# Minibinder variants against an AlpA family regulator

A tyrosine on one of the target's helices dominated this binding site, offering a broad aromatic ring and a hydroxyl group amid small polar and basic residues. The target was an AlpA family transcriptional regulator from Pseudomonadaceae.

Target sequence: MPTIALPLRQQREPQREASTPKELAPVRRFIKLPAVRELTTLSTSEIYRRISLEALPKQVMLGPKSAVWIEEEVVAWVEARIAERHDNEVA

Starting minibinder, 73 residues: PDFEEEREWFEAQMLYLGFNFEHLRSLFASGAISAAQAAAKHRELMARRRELLEMMREYREAAREDFRRRYLQ

Modelled complex:
């Protein structure tokens, strides 16, 4: 499924990355589907459903049958869900 | 042989493809894309489907060959 929202004006957004610290590469660690299921508690079907809706980080294909995810992105997704719960609870 | 693991991978890819077809249909129904855009994407997804089915056929053939080797040597 293509990302239809892509025609955004990418140059205006915070693409400057001026706040990027001098860290290592943004890609730290790859994990496979079983680890994604463990971190998110989602089924395989739910993971792919959310990916098709751009609601979960998309897999990276390292080969024809080698799908991996960037661990930091999946963890960030989990943290966002936690933050969303706190907002819904009204602090 | 781990042909079951390969089969599970193919089943997951077919599920993902199905969700992409559903999302495409939703985008068209909501007016987010034109009919021409929807037709082009549909053709792309159908090509992917054919590719996956061809890969599955190849693995089925490999599984039959493995069974024949084990029992018909």
């Amino acid at each position: 499924m293509p990302t239809i929202a892509l025609p955004l004006r990418q140059q205006r957004e915070p693409q400057r990355e001026a706040s990027t610290p001098k860290e290592l590469a943004p890609v730290r660690r790859f994990i496979k589907l079983p680890a994604v299921r463990e971190l998110t508690t989602l089924s395989t079907s739910e993971i792919y459903r959310r990916i098709s809706l751009e609601a979960l980080p998309k897999q990276v294909m390292l080969g024809p049958k080698s799908a991996v995810w960037i661990e930091e992105e999946v963890v960030a997704w989990v943290e966002a869900r936690i933050a969303e719960r706190h907002d819904n609870e009204v602090a | 042989p781990d042909f079951e693991e390969e089969r599970e991978w193919f089943e997951a890819q077919m599920l993902y493809l199905g969700f992409n077809f559903e999302h495409l249909r939703s985008l068209f129904a909501s007016g987010a894309i034109s009919a021409a855009q929807a037709a082009a994407k549909h053709r792309e997804l159908m090509a992917r489907r054919r590719e996956l089915l061809e890969m599955m056929r190849e693995y089925r053939e490999a599984a039959r060959e493995d069974f024949r080797r084990r029992y018909l040597q």

That tyrosine, the target's Tyr48, faced the binder's first helix, which stretched from the target loop bearing Pro64 and Lys65 to the helical residues Ser52 and Leu53. All structures and binding effects described here were computed, and would have to be confirmed by experiment. Each candidate was made by mutating the current lead, the best binder design up to that point, and was compared with it.

## 1. Lys41→Glu

Lys41, on the binder's second helix, had no lasting contact with the target. With glutamate in its place, computed binding went down sharply. The candidate could not be placed reliably on the target, and the contacts did not explain why the charge reversal cost so much.

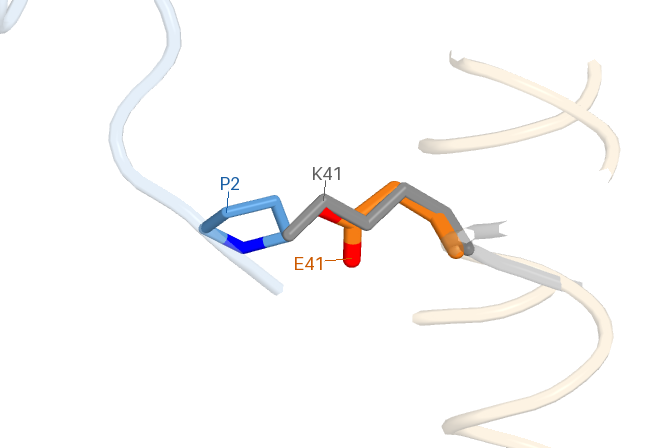
Lys41→Glu is overlaid on the earlier pose near target Pro2, with the old side chain in gray, the new one in orange and target residues in blue. Dashes in these pictures mark polar contacts in a single prediction; some don't hold up in repeat predictions, and the text doesn't count them.

## 2. Asn20→Tyr

Asn20 of the binder's first helix, which only grazed target Ser52, became tyrosine. This candidate was a far poorer predicted binder than the starting design. No well-defined complex emerged, perhaps because this edge of the interface could not accommodate a large, rigid ring.

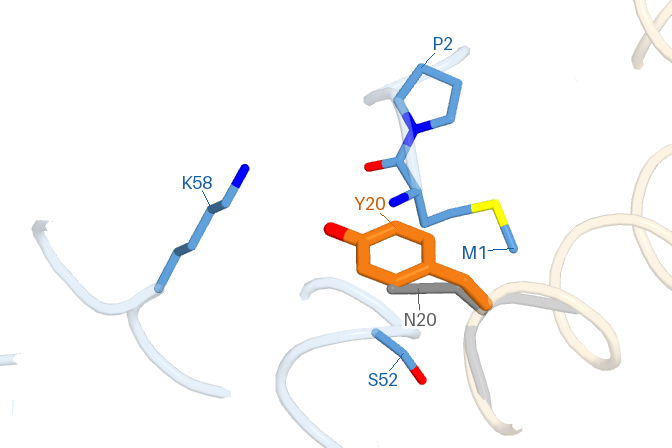
Asn20→Tyr is overlaid on the earlier pose, with target Ser52 and Lys58 nearby.

## 3. Trp9→Phe and Phe10→Leu

Two neighbours on the binder's first helix were mutated together. Trp9 had rested against target Pro64 and Lys65, while Phe10 had just brushed Lys65. The pair underperformed badly in silico, leaving the binding arrangement uncertain. Smaller side chains may have given up loop contact that this particular lead depended on, though neither mutation could be blamed individually.

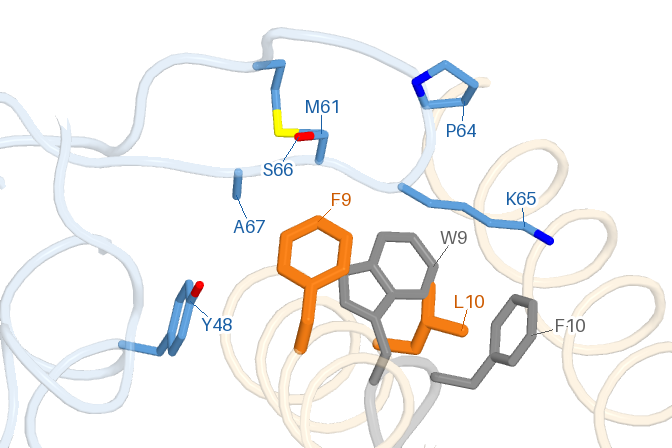
Trp9→Phe and Phe10→Leu appear beside target Met61, Pro64 and Lys65.

## 4. Leu15→Ile

Leu15, midway along the binder's first helix and in faint contact with target Ser45, was exchanged for its isomer. Computed binding fell steeply, and no dependable interface was modelled. So faint a contact hardly explained the loss. Isoleucine branches next to the backbone and suits helices less well than leucine, which may have contributed.

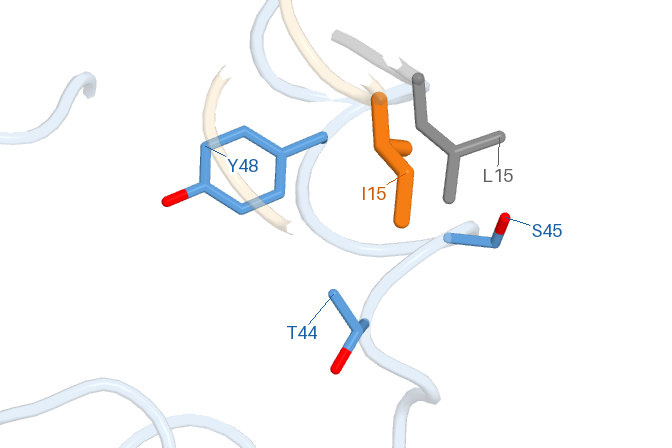
Leu15→Ile is shown with target Thr44, Ser45 and Tyr48.

## 5. Tyr16→Val

Valine replaced the binder's Tyr16, a first-helix residue that lay across target Tyr48, Ile51 and Ser52. The result was a much poorer predicted binder, with no clear placement on the target. Valine probably lacked the reach to cover the patch that the aromatic ring had spanned.

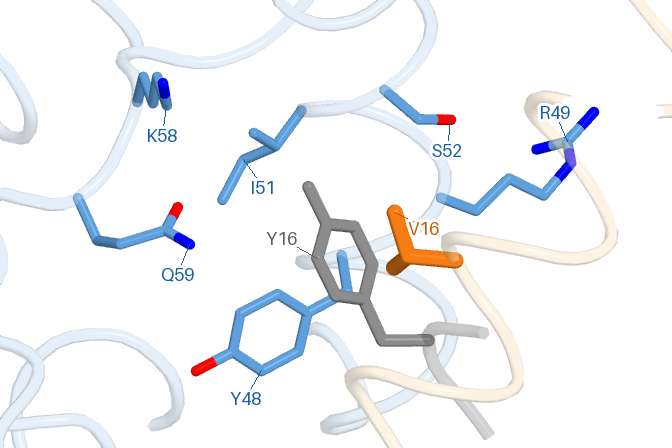
Tyr16→Val is shown with target Tyr48, Ile51 and Ser52.

## 6. Ala12→Asp

On the binder's first helix, the methyl group of Ala12 sat against target Tyr48. The aspartate variant outperformed the starting design by a wide margin in silico and became the current lead.

Asp12 leaned against target Thr44 instead. A short polar side chain plausibly suited the surroundings of Thr44 and Tyr48, both hydroxyl-bearing, better than a methyl group did. No hydrogen bond or salt bridge from Asp12 was seen, so the contacts did not fully explain the size of the gain.

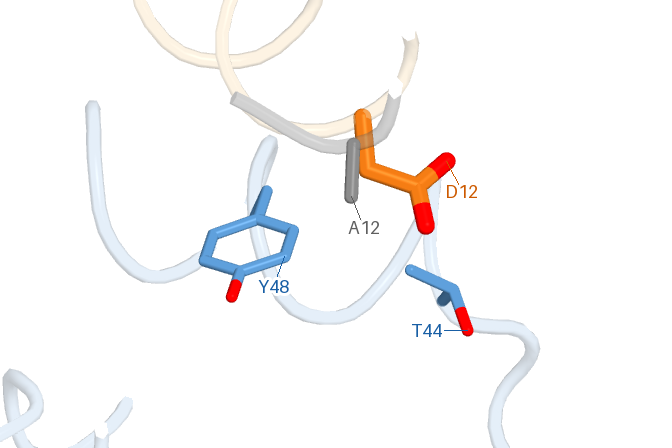
Ala12→Asp appears alongside target Thr44 and Tyr48.

## 7. Phe19→Trp

In the lead carrying Asp12, Phe19 of the first helix pressed against target Tyr48 and Arg49. Enlarging it to tryptophan sent computed binding far down. The new contacts could not be established, but the double ring may have been too wide for a space that fitted a phenyl group.

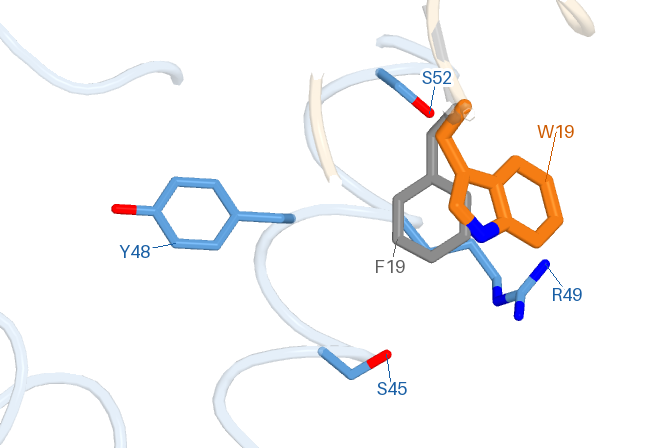
Phe19→Trp is superimposed on the earlier pose among target Ser45, Tyr48, Arg49 and Ser52.

## 8. Trp9→Tyr

The binder's Trp9, which touched target Lys65 in the current lead, became tyrosine. Predicted binding was essentially unchanged, and the mutation was not kept.

Tyr9 contacted target Met61, Pro64 and Lys65 and formed a hydrogen bond to the Pro64 backbone. Elsewhere, binder Glu6, Asp12 and Phe19 gained contact with target Lys65, Tyr48 and Ser45 respectively, while binder Met55 left Lys65. These additions may only have offset the loss of the larger ring and the methionine contact.

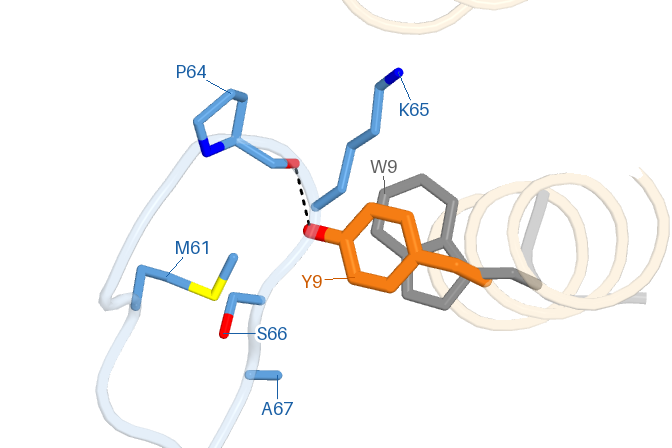
Trp9→Tyr is drawn with target Met61, Pro64 and Lys65.

## 9. Tyr16→Leu and Asn20→Leu

Leucines replaced two binder residues a helical turn apart. Tyr16 had covered target Tyr48, Ile51, Ser52 and Gln59, and Asn20 had rested on Ser52. The candidate heavily underperformed the current lead in silico and gave no trustworthy complex. Loss of the ring at position 16 was a plausible cause, given the valine result, although the second mutation may also have mattered.

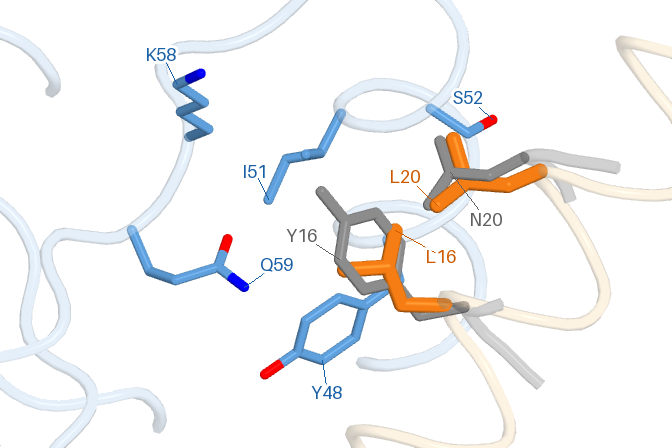
Tyr16→Leu and Asn20→Leu are shown with target Tyr48, Ile51, Ser52 and Gln59.

## 10. Tyr59→Gln

The binder's Tyr59, on its second helix, made no consistent contact with the target. Mutating it to glutamine gave a better predicted binder, so the current lead now carried both Ala12→Asp and Tyr59→Gln.

The new glutamine did not engage the target either, although binder Trp9 gained a contact with target Met61. Any effect was presumably indirect, perhaps a small adjustment in how the binder's helices sat together.

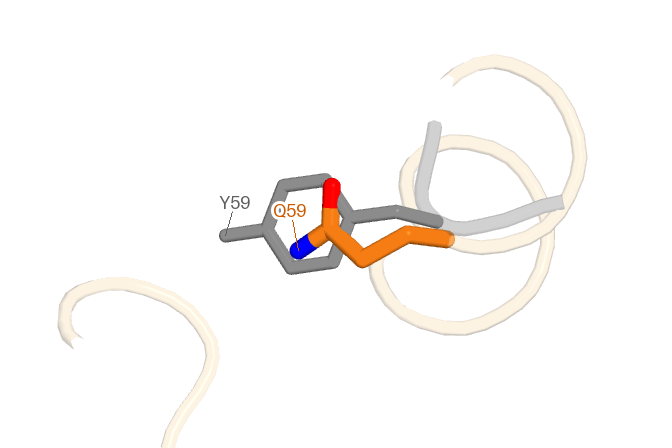
Tyr59→Gln is shown on the binder, with no target residue close enough to draw.

## 11. Trp9→Val and Phe10→Leu

Valine replaced binder Trp9, which now lay against target Met61, Pro64 and Lys65, and leucine replaced Phe10, which touched Lys65. Computed binding went up, and both mutations joined the current lead.

Val9 and Leu10 each contacted target Lys65, whose long hydrocarbon stem can suit aliphatic neighbours. Binder Glu5 gained a salt bridge to target Lys32, and Asp12 moved from target Thr44 to Tyr48. Binder Glu6 traded its salt bridge with Lys65 for simple packing, and Met55 lost contact with that lysine.

The benefit may have come from this broader resettling, and neither mutation could take sole credit. Phe10→Leu had also been part of candidate 3, so the opposite outcomes presumably reflected the different residue at position 9, the mutations adopted in between, or both.

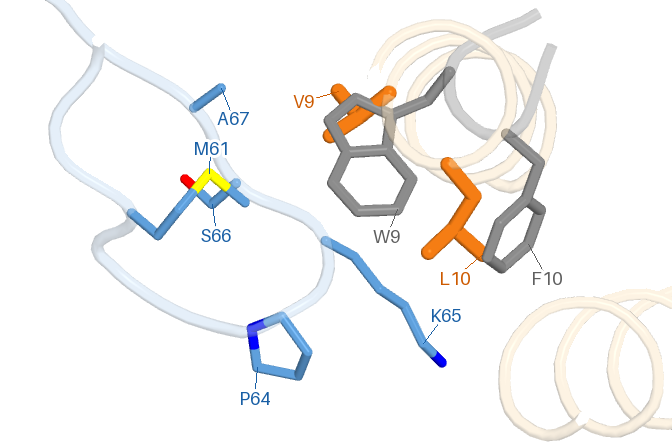
Trp9→Val and Phe10→Leu appear beside target Met61, Pro64 and Lys65.

## 12. Asp12→Asn

The binder's Asp12, resting on target Tyr48, was swapped for its neutral amide counterpart. The candidate roughly matched the current lead in silico, and aspartate stayed. Asn12 kept the Tyr48 contact, while binder Gln13 lost its hydrogen bond to that tyrosine. This suggested that size and polarity mattered more than negative charge at position 12, and that this one hydrogen bond was dispensable.

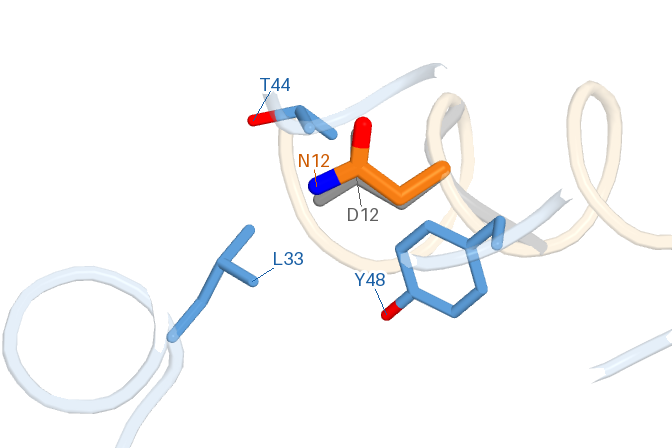
Asp12→Asn is drawn with target Leu33, Thr44 and Tyr48.

## 13. Glu6→Trp

Glu6, early in the binder's first helix, lay alongside target Lys65. Tryptophan there made a far poorer predicted binder, whose position on the target was unresolved. Even without a salt bridge, a flexible acid probably complemented the lysine better than a bulky, uncharged ring.

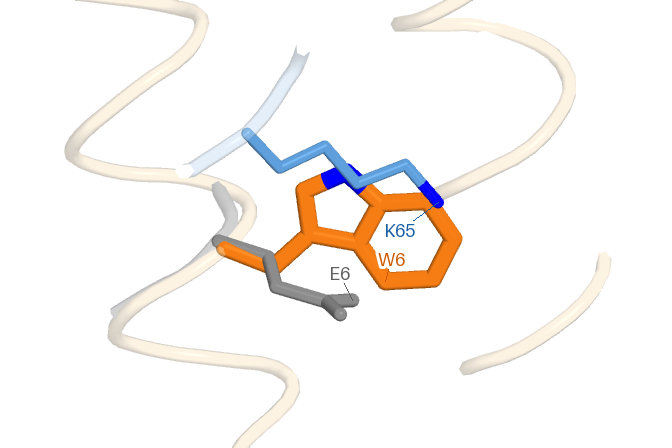
Glu6→Trp is overlaid on the earlier pose next to target Lys65.

## 14. Gln13→Phe and Tyr16→Arg

Both mutations fell in the middle of the binder's first helix. Gln13 had formed hydrogen bonds with target Tyr48 and Gln59 and touched Met61, while Tyr16 had covered target Tyr48, Ile51, Ser52 and Lys58. Computed binding dropped a long way, and no credible arrangement remained.

Phenylalanine could not supply the glutamine's hydrogen bonds, and arginine would have brought positive charge near target Lys58 while removing the ring. Either change, or both, could have been responsible.

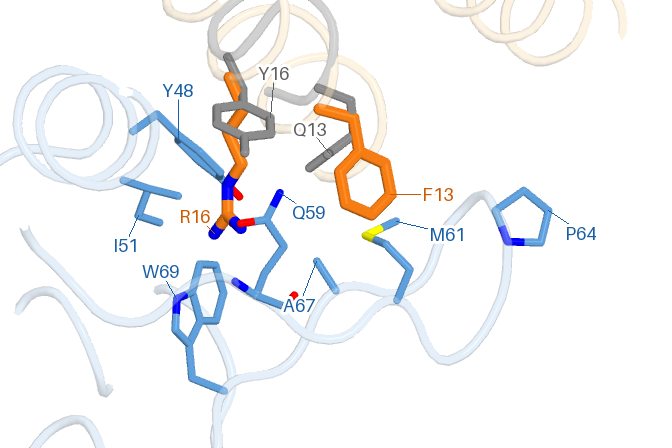
Gln13→Phe and Tyr16→Arg are superimposed on the earlier pose with target Tyr48, Ile51, Gln59 and Met61.

## 15. Glu5→Arg

Arginine replaced Glu5, which formed a salt bridge from the beginning of the binder's first helix to target Lys32. In silico, the candidate severely underperformed the current lead. Its contacts could not be assigned, but the charge reversal likely turned attraction into repulsion.

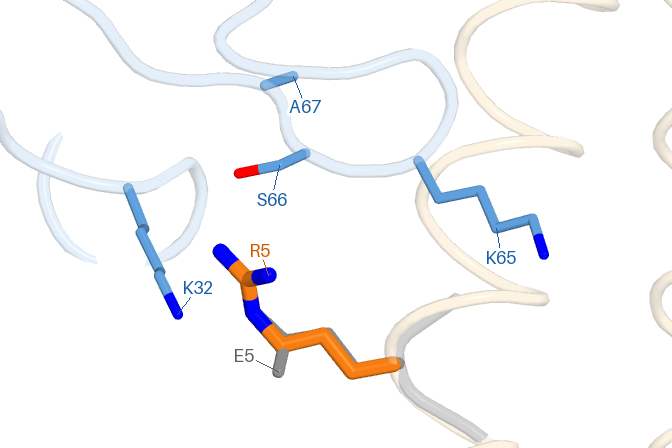
Glu5→Arg is overlaid on the earlier pose near target Lys32 and Lys65.

## 16. Leu10→Asp and Gln13→Ser

Binder Leu10, in contact with target Lys65, became aspartate. Gln13, which reached target Tyr48, Gln59 and Met61, was shortened to serine. Together they produced a much poorer predicted binder.

The binder shifted on the target. Asp10 kept the Lys65 contact and added a salt bridge to it, but Ser13 held no stable contact, and binder Tyr16 lost touch with target Lys58. The new charge pair apparently could not make up for the lost glutamine interactions, although the two mutations were not tested separately.

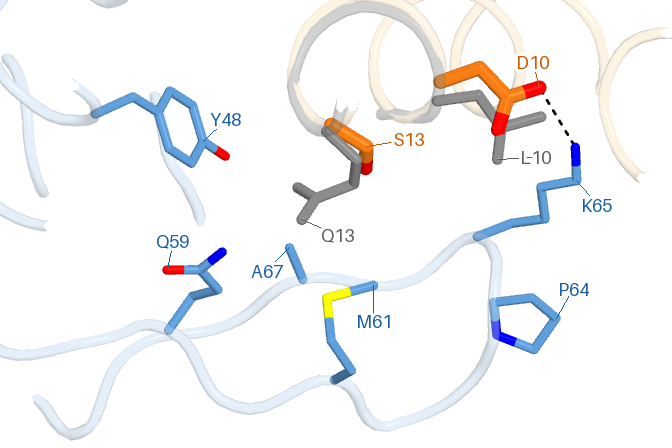
Leu10→Asp and Gln13→Ser are shown with target Tyr48, Gln59, Met61 and Lys65.

## The best design

Candidate 11 ranked best overall, carrying Trp9→Val, Phe10→Leu, Ala12→Asp and Tyr59→Gln. It was a far better predicted binder than the starting design, and its interface was modelled with confidence.

Final sequence: PDFEEEREVLEDQMLYLGFNFEHLRSLFASGAISAAQAAAKHRELMARRRELLEMMREQREAAREDFRRRYLQ

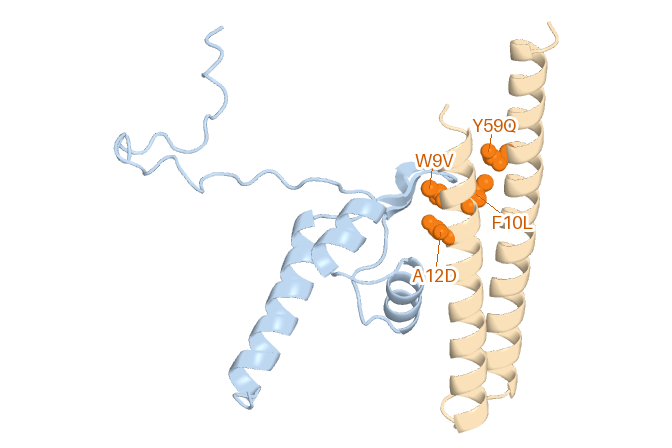
The whole final complex is shown with the target in pale blue, the binder in pale orange and the side chains that differ from the start as orange spheres.

## What this target wanted from a binder

The predictions favored a helix that surrounded target Tyr48 with binder positions 12, 13, 16 and 19. Position 12 did best with a short polar residue, aspartate or asparagine. Glutamine at 13 had the length and amide group to hydrogen-bond with target Tyr48 and Gln59. Tyrosine at 16 and phenylalanine at 19 covered the target helix with their rings, flanked by binder Leu15 on target Ser45 and binder His23 on target Leu53.

Toward the target's lysines, the predictions favored glutamate at binder position 5 to pair with Lys32, and glutamate at 6 beside Lys65. Valine at 9 and leucine at 10 suited Lys65 as a pair, in a design already carrying aspartate at 12 and glutamine at 59. From the second helix, binder Met55 added a contact with target Pro64.

The mutations to avoid, by the same predictions, were charge reversals at binder positions 5 and 41, bulkier rings at 6, 19 and 20, isoleucine at 15 and loss of the ring at 16. Replacing Gln13 also fared badly, though it was only tried alongside other mutations. Extra hydrogen bonds or salt bridges did not by themselves ensure better computed binding.